# Antibody variants against a Chitinophagaceae histidine kinase

The target is a histidine kinase from Chitinophagaceae, possibly a single domain of it: MKSLSITLPATPTIAPTGTTNNVSLYQLVDQLMNSFIPLAVNQHSFIINDVKETFQLHADEQVLAFVIGNLLNNAINCSHNACIRIEAESKPEGVQIRVRNNASNYYSTIAHGFSEVVAAARSLGGHINIYNQRHEGTVITFSMAA

The starting binder is an antibody Fv: VH: QVQLQESGPGLVKPSETLSLTCTVSGFTVSDYDWHWVRQAPGKGLEWLGVIDDDGDTAYNTPFTSRLTISVDTSKNQFSLKLSSVTAADTAVYYCARLDWYGSSHWGQGTLVTVSS VL: EIVLTQSPDFQSVTPKEKVTITCRASQSVLDDLHWYQQKPDQSPKLLIKHALELASGIPSRFSGSGSGTDFTLTINSLEAEDAATYYCQQDQFNRHTFGQGTKLEIK

Predicted starting complex, target first:
């Protein structure tokens, strides 16, 4: 399968501010989803926010928005007729935010333009892992230590 | 203190099933991902598979038809079964916890010899 | 399947020299590339995590660099105890792969 070109959406503010806050991840995801509705409709897909409404994490919100927005963008662009779900889970060693799709085709390689997202993830103290499950399509995981 | 300890028979006959258990202390087995890795004498490391905290497995491609990894939460253990073994399956077998944030914990390894 | 190819397979080195070992991935693994040290009859020991980060308790003479497909482990002033086999390892796509290993011996 060939790599797909990925167009990064404009995120409202992506410059690091150096300021970390308690962030309502649910609310952040809701705001980001609004930016992706036209893209999702064009792919005949829809997005479900499975993040619990009470889920909070301590991070630079602008950088976090850039990372999560790009995870959503990749999931939508690499799918057709898909249900795209975003969820978050606390682990003993930190936090995982997962974006998954259930499309019949899935992301099989990492686009070369993803380096900015990796750098942003690292500035939050985190990493991005992409994996495919035959029964769930592509799962993109952002993990950060607590 | 975290400890992983492999146990099982050191000798297995060809065509039989290799069965190993990893006993975990210091962590609850249902909270993490657990791996099996092996190393044939004088050779490199070979990843066999993983079972995640939801019980889902992923296996290295050559082993998908022969390998089963499972968890026993009541005993705080996870296990490996490799069917239809040959001499090529002779190796030191390691159980491991390999974390997403870069922590790794390994058992001491156990040699399993496949011989008539 | 992601293949990791290390270079060299074997190197005989003099103490206090700088040593570099390379690892090339058959496709991008982002920064999910780790380095392990293994001495005879021992379990592998994590040296470098996520391409760049020194694992806890590892001497500062070890360092890692790279991203994507090309990665390097550096030992800046080799000590006798660094004689070992070194492996790169990746964990993208719910699959783990090890490189074939690089054996370092002391001259």
């Amino acid at each position: 399968m060939k790599s797909l070109s990925i167009t990064l959406p404009a995120t409202p503010t992506i410059a690091p501010t150096g300021t970390t806050n308690n962030v309502s991840l649910y609310q952040l995801v809701d705001q980001l989803m609004n930016s992706f509705i036209p893209l999702a409709v064009n792919q005949h897909s829809f997005i479900i926010n499975d993040v619990k409404e009470t889920f909070q994490l301590h991070a630079d919100e602008q950088v976090l928005a850039f990372v999560i927005g790009n995870l959503l963008n990749n999931a939508i662009n690499c799918s057709h007729n898909a249900c795209i779900r975003i969820e978050a889970e606390s682990k003993p060693e930190g936090v995982q935010i997962r974006v998954r799709n259930n499309a019949s085709n899935y992301y099989s390689t990492i686009a070369h333009g993803f380096s900015e997202v990796v750098a942003a993830a690292r500035s939050l103290g985190g990493h991005i892992n992409i994996y495919n499950q035959r029964h769930e399509g592509t799962v993109i995981t952002f993990s950060m230590a607590a | 203190q975290v400890q992983l300890q492999e146990s099982g028979p050191g000798l297995v006959k060809p065509s039989e099933t290799l069965s190993l258990t990893c006993t975990v202390s210091g962590f609850t087995v249902s909270d993490y991902d657990w791996h099996w890795v092996r190393q044939a004498p004088g050779k490199g490391l070979e990843w066999l598979g993983v079972i995640d905290d939801d019980g889902d497995t992923a296996y290295n491609t050559p082993f998908t038809s022969r390998l089963t990894i499972s968890v026993d939460t009541s005993k705080n253990q996870f296990s490996l079964k490799l069917s239809s073994v040959t001499a090529a399956d002779t190796a030191v077998y390691y159980c491991a916890r390999l974390d997403w944030y870069g922590s790794s914990h390994w058992g001491q390894g156990t040699l399993v010899t496949v011989s008539s | 399947e992601i293949v990791l190819t290390q270079s060299p397979d074997f190197q005989s080195v003099t103490p206090k020299e700088k040593v570099t070992i390379t690892c090339r991935a058959s496709q991008s693994v982002l920064d999910d590339l780790h380095w392990y040290q293994q001495k005879p009859d021992q379990s592998p020991k994590l040296l470098i995590k996520h391409a760049l980060e020194l694992a806890s308790g590892i001497p500062s003479r070890f360092s890692g660099s790279g991203s994507g497909t090309d990665f390097t482990l550096t030992i800046n002033s080799l000590e006798a105890e660094d004689a070992a086999t070194y492996y790169c390892q990746q964990d993208q796509f719910n699959r783990h792969t090890f490189g074939q290993g690089t054996k370092l011996e002391i001259k």

Binder residues carry HC or LC, for heavy or light chain, and are numbered sequentially along each chain. Unprefixed residues belong to the target. All structures and outcomes here are computed predictions, unverified by experiment.

## The site

The light chain meets helical residues Phe114, Val118 and Arg122, and the strand from His127 to Tyr131. The heavy chain covers the loop around Glu93 and neighbouring strands. Each variant is built on and compared with the current lead, initially the starting design.

## LC Asp31 to Ser

The binder is changed by LC Asp31 to Ser, and the predicted result is a large impairment. In CDR-L1, the aspartate rests against Val118 and forms a salt bridge with Arg122. Neutral serine cannot supply that charge pairing, a likely cause, although the variant yields no reliable structure.

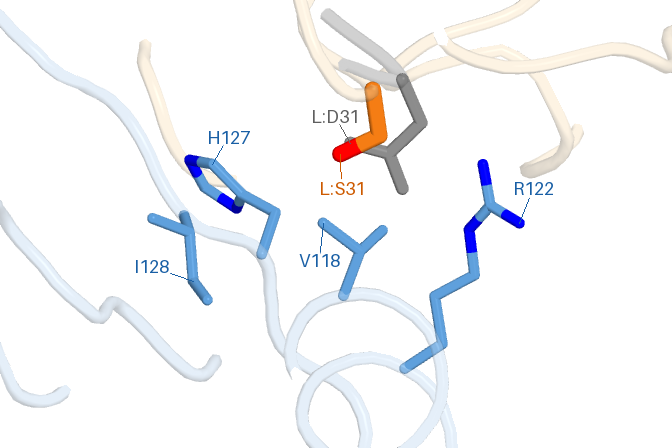
LC Asp31 to Ser near Val118 and Arg122, with the old side chain gray, the new one orange and target residues blue. Here and below, any dashes link polar atoms that lie close in one sampled model; the discussion ignores those that don't recur across predictions.

## LC Glu53 to Asp

Following LC Glu53 to Asp, the binder is expected to bind about as strongly as before. Both acids pair with Arg122 from CDR-L2, so the shorter reach appears sufficient. The current lead keeps glutamate.

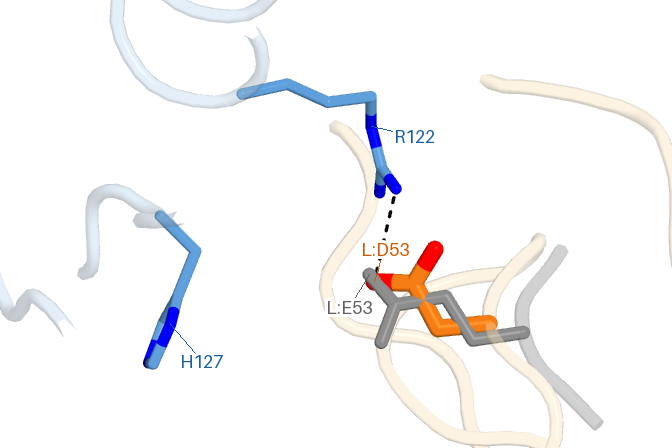
LC Glu53 to Asp beside Arg122 and His127.

## LC Leu30 to Ile

LC Leu30 to Ile hinders predicted binding. Leucine sits against the hydrophobic Ile110, Phe114 and Val118. Isoleucine branches closer to the backbone and may fit this patch poorly, but its placement is uncertain. Leucine stays.

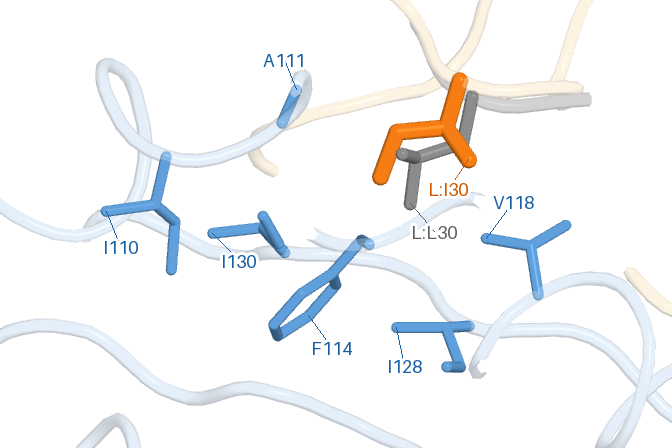
LC Leu30 to Ile among Ile110, Phe114 and Val118.

## LC His50 to Met

Changing LC His50 to Met impairs modelled binding. Methionine still touches His127, but histidine's backbone hydrogen bond with Arg122 disappears, as does the LC Glu53 salt bridge. The compact, polar ring may suit this spot better than a flexible chain, and it is retained.

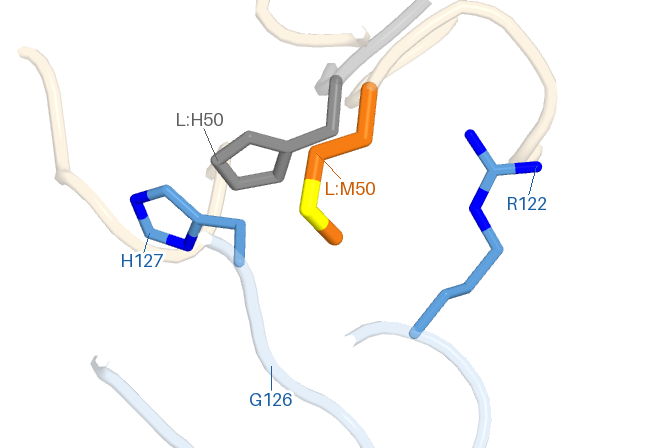
LC His50 to Met beside Arg122 and His127.

## LC Gln92 to Leu

Following LC Gln92 to Leu, the binder is predicted to bind more strongly. In CDR-L3, glutamine touches Asn129 and hydrogen-bonds to the backbone of Ile128 and Ile130. Leucine instead nestles against Ile110 and Ile130.

Burying nonpolar surface plausibly outweighs the lost bonds, since polar groups must shed water to form them. The heavy chain also gains contacts, including a salt bridge from HC Asp53 to Arg98. This variant becomes the current lead.

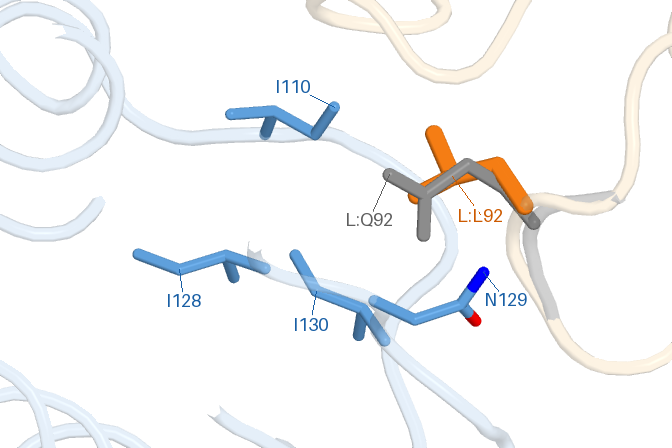
LC Gln92 to Leu near Ile110, Ile128, Asn129 and Ile130.

## HC Tyr32 to Gln and LC Asp31 to Glu

Together, HC Tyr32 to Gln and LC Asp31 to Glu hinder computed binding. Tyrosine lies against Glu93 and hydrogen-bonds to it, whereas glutamine only grazes it. The new glutamate keeps the Arg122 salt bridge and touches Val118. Either the looser hold on Glu93 or the longer acid could be responsible, and neither change is kept.

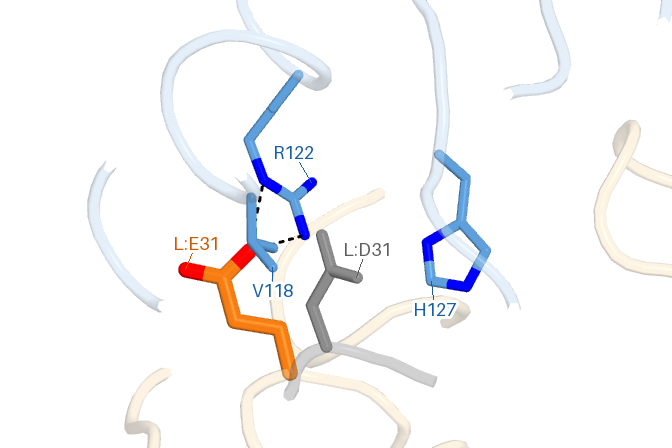
LC Asp31 to Glu near Val118, Arg122 and His127.

## LC Asp31 to Tyr

Changing LC Asp31 to Tyr brings a large predicted impairment. The ring contacts Val118 and Arg122 without a salt bridge, and HC Trp100 loses contact with Met144 and Ala145. Packing apparently cannot replace the negative charge, so aspartate remains.

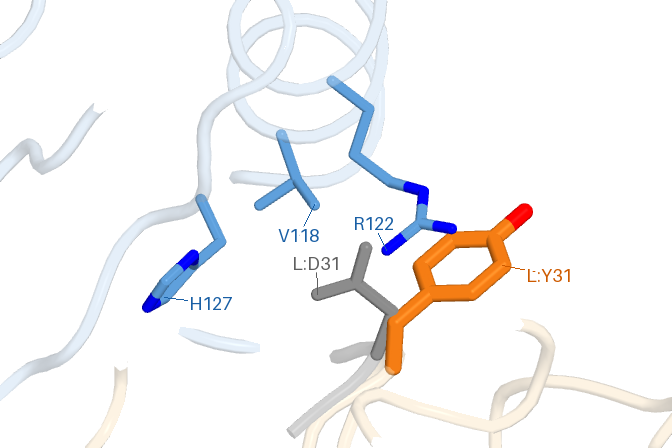
LC Asp31 to Tyr beside Val118 and Arg122.

## HC Asp52 to Thr

After HC Asp52 to Thr, modelled binding is about as strong as before. This CDR-H2 aspartate hydrogen-bonds to Gln133, while threonine makes no lasting target contact. The bond seems dispensable, and the current lead is unchanged.

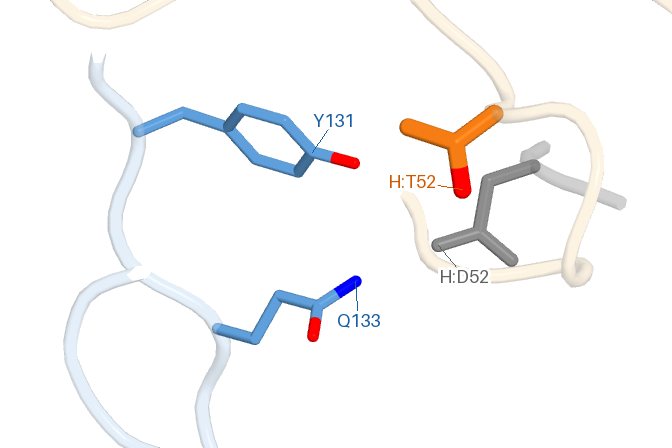
HC Asp52 to Thr near Tyr131 and Gln133.

## LC Asp31 to Arg and LC Asn94 to Gln

Combining LC Asp31 to Arg with LC Asn94 to Gln greatly hinders predicted binding. Beforehand, the aspartate pairs with Arg122 and the asparagine leans on Tyr131. Repulsion between arginines is plausible, but there is no dependable structure, and the glutamine's share is unknown. Both changes are dropped.

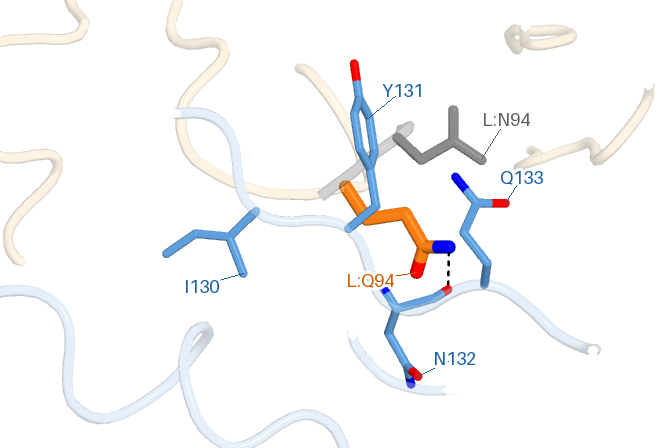
LC Asn94 to Gln near Tyr131 and Asn132.

## LC Phe93 to Tyr

Changing LC Phe93 to Tyr has no net effect on computed binding. Both rings touch Ile130, though tyrosine loses Ser108. The backbone-to-backbone hydrogen bond with Ile130 passes to LC Leu92, suggesting that the loop can hold this strand in more than one way. Phenylalanine stays.

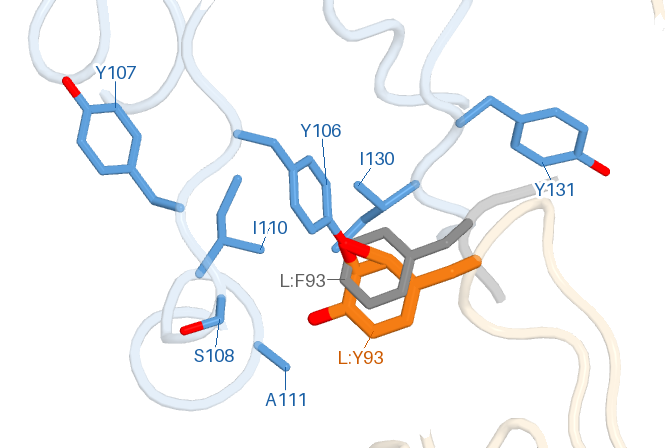
LC Phe93 to Tyr near Ser108, Ile110 and Ile130.

## LC Asp32 to Asn

Following LC Asp32 to Asn, the binder is expected to bind more strongly. Aspartate only brushes Ile128 and Asn129, whereas asparagine hydrogen-bonds to the Ile128 backbone and rests against Asn129. An amide can donate a hydrogen bond to a backbone carbonyl and a carboxylate cannot, which may explain the gain.

Nearby, LC Asp31 adds a hydrogen bond to His127, while the bridge from HC Asp53 to Arg98 is lost. This variant becomes the current lead.

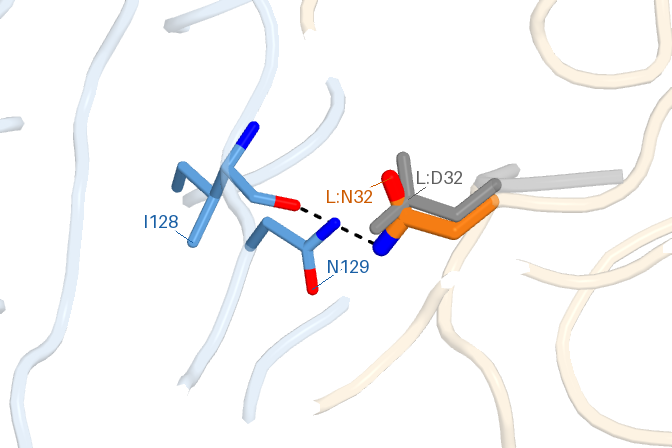
LC Asp32 to Asn beside Ile128 and Asn129.

## LC His50 to Gln

LC His50 to Gln hinders modelled binding. Glutamine preserves the backbone bond with Arg122 and still touches His127, but the hydrogen bonds to His127 from this position and LC Asp31 vanish. Histidine may help organize the surrounding polar contacts, and it is kept.

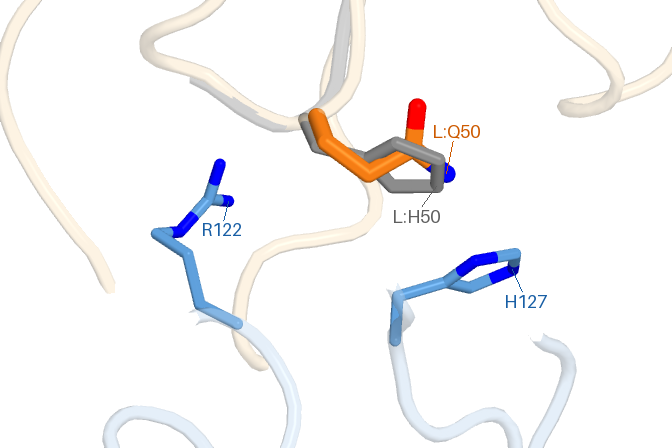
LC His50 to Gln beside Arg122 and His127.

## LC Asn94 to Gly

Changing LC Asn94 to Gly leaves predicted binding about level. Asparagine lies against Tyr131, while glycine only skims Asn129 through Tyr131. The side chain appears to contribute little, and the current lead stands.

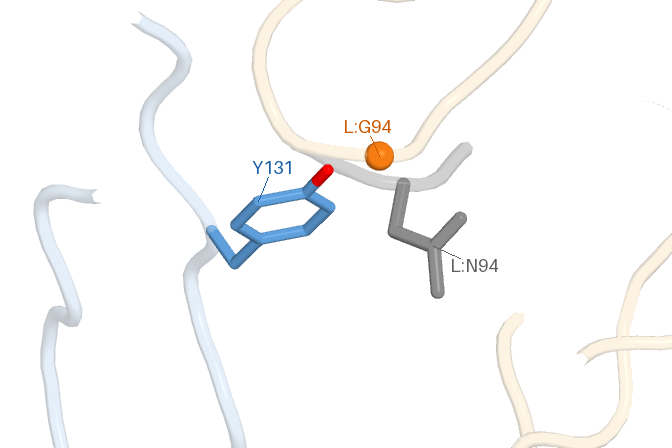
LC Asn94 to Gly beside Tyr131.

## HC Asp99 to Ser and HC Tyr101 to Phe

Following HC Asp99 to Ser and HC Tyr101 to Phe, both in CDR-H3, computed binding is stronger. Aspartate has no stable target contact, whereas serine hydrogen-bonds to Glu93. Tyrosine touches only Glu93, whereas phenylalanine spreads across Lys91, Glu93 through Gln96, and Ser143 through Ala145. HC Ser103 also gains a hydrogen bond to Glu93 as HC Tyr32 loses one.

Removing an acid near Glu93 may ease repulsion, and removing the hydroxyl may let the ring settle against the strands. Neither change is tested alone, and both enter the current lead.

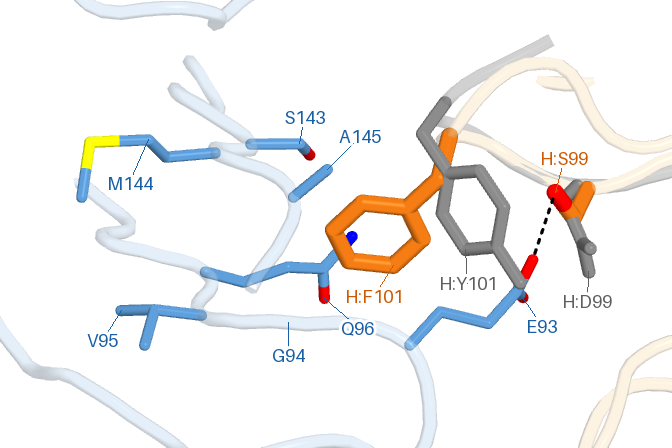
HC Asp99 to Ser and HC Tyr101 to Phe near Glu93, Gln96 and Met144.

## HC Trp100 to Tyr and LC Leu52 to Asp

The pairing of HC Trp100 to Tyr with LC Leu52 to Asp is predicted to be roughly binding-neutral. The smaller ring keeps Asn129 but loses Tyr131, while aspartate replaces leucine's packing against Arg122 with a salt bridge. The effects may cancel or may both be small. Neither change is carried forward.

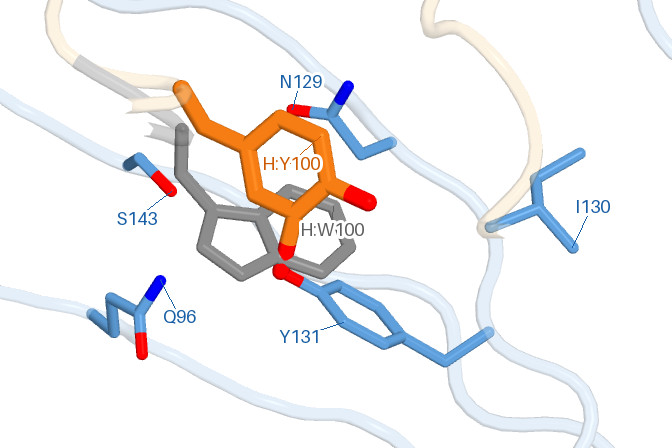
HC Trp100 to Tyr near Asn129 and Tyr131.

## LC Glu53 to Ser

Changing LC Glu53 to Ser has no net effect on modelled binding. Glutamate forms a salt bridge with Arg122 and a hydrogen bond with His127, while serine simply hydrogen-bonds to Arg122. With LC Asp31 present, a second acid seems optional. The current lead is retained.

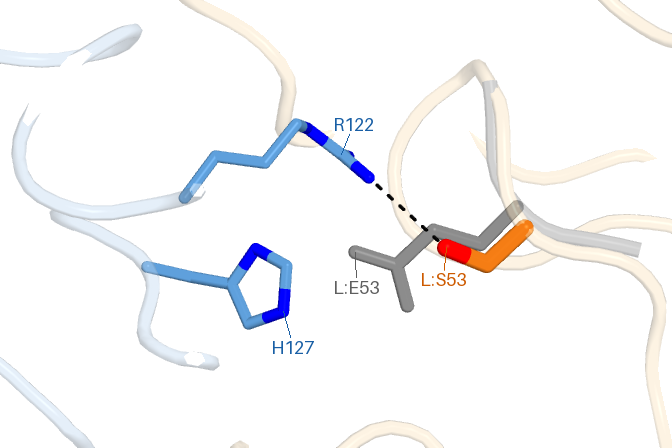
LC Glu53 to Ser beside Arg122 and His127.

## The resulting design

The best design carries LC Gln92 to Leu, LC Asp32 to Asn, HC Asp99 to Ser and HC Tyr101 to Phe. Its predicted binding is far better than the starting design's, and its interface is modelled with confidence.

Its sequence is: VH: QVQLQESGPGLVKPSETLSLTCTVSGFTVSDYDWHWVRQAPGKGLEWLGVIDDDGDTAYNTPFTSRLTISVDTSKNQFSLKLSSVTAADTAVYYCARLSWFGSSHWGQGTLVTVSS VL: EIVLTQSPDFQSVTPKEKVTITCRASQSVLDNLHWYQQKPDQSPKLLIKHALELASGIPSRFSGSGSGTDFTLTINSLEAEDAATYYCQQDLFNRHTFGQGTKLEIK

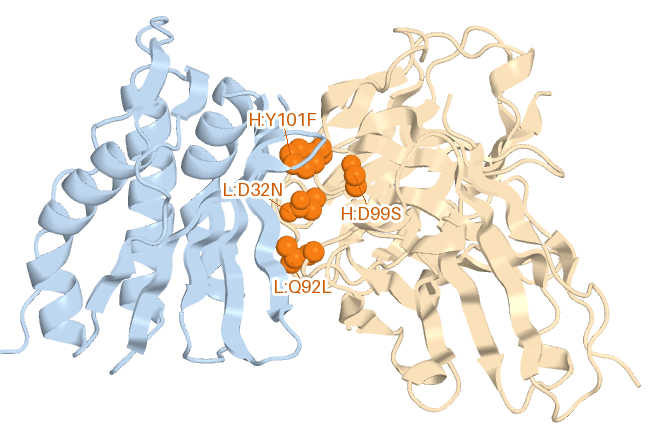
The whole final complex, with the target pale blue, the binder pale orange and side chains that differ from the start as orange spheres.

## What this target wants

Around Arg122 and His127, the predictions favor aspartate at LC 31 and histidine at LC 50. They also favor leucine at LC 30 against Val118, a hydrogen-bond donor at LC 32 facing the Ile128 backbone, and a hydrophobic side chain at LC 92 against Ile130. Around Glu93, they prefer a small, neutral, polar residue at HC 99 together with a nonpolar aromatic ring at HC 101.

HC 52, LC 53, LC 93 and LC 94 tolerate the changes tried, so a visible contact need not be an important one. The predictions argue against isoleucine at LC 30, flexible replacements for LC His50 and, most strongly, loss of the negative charge at LC 31.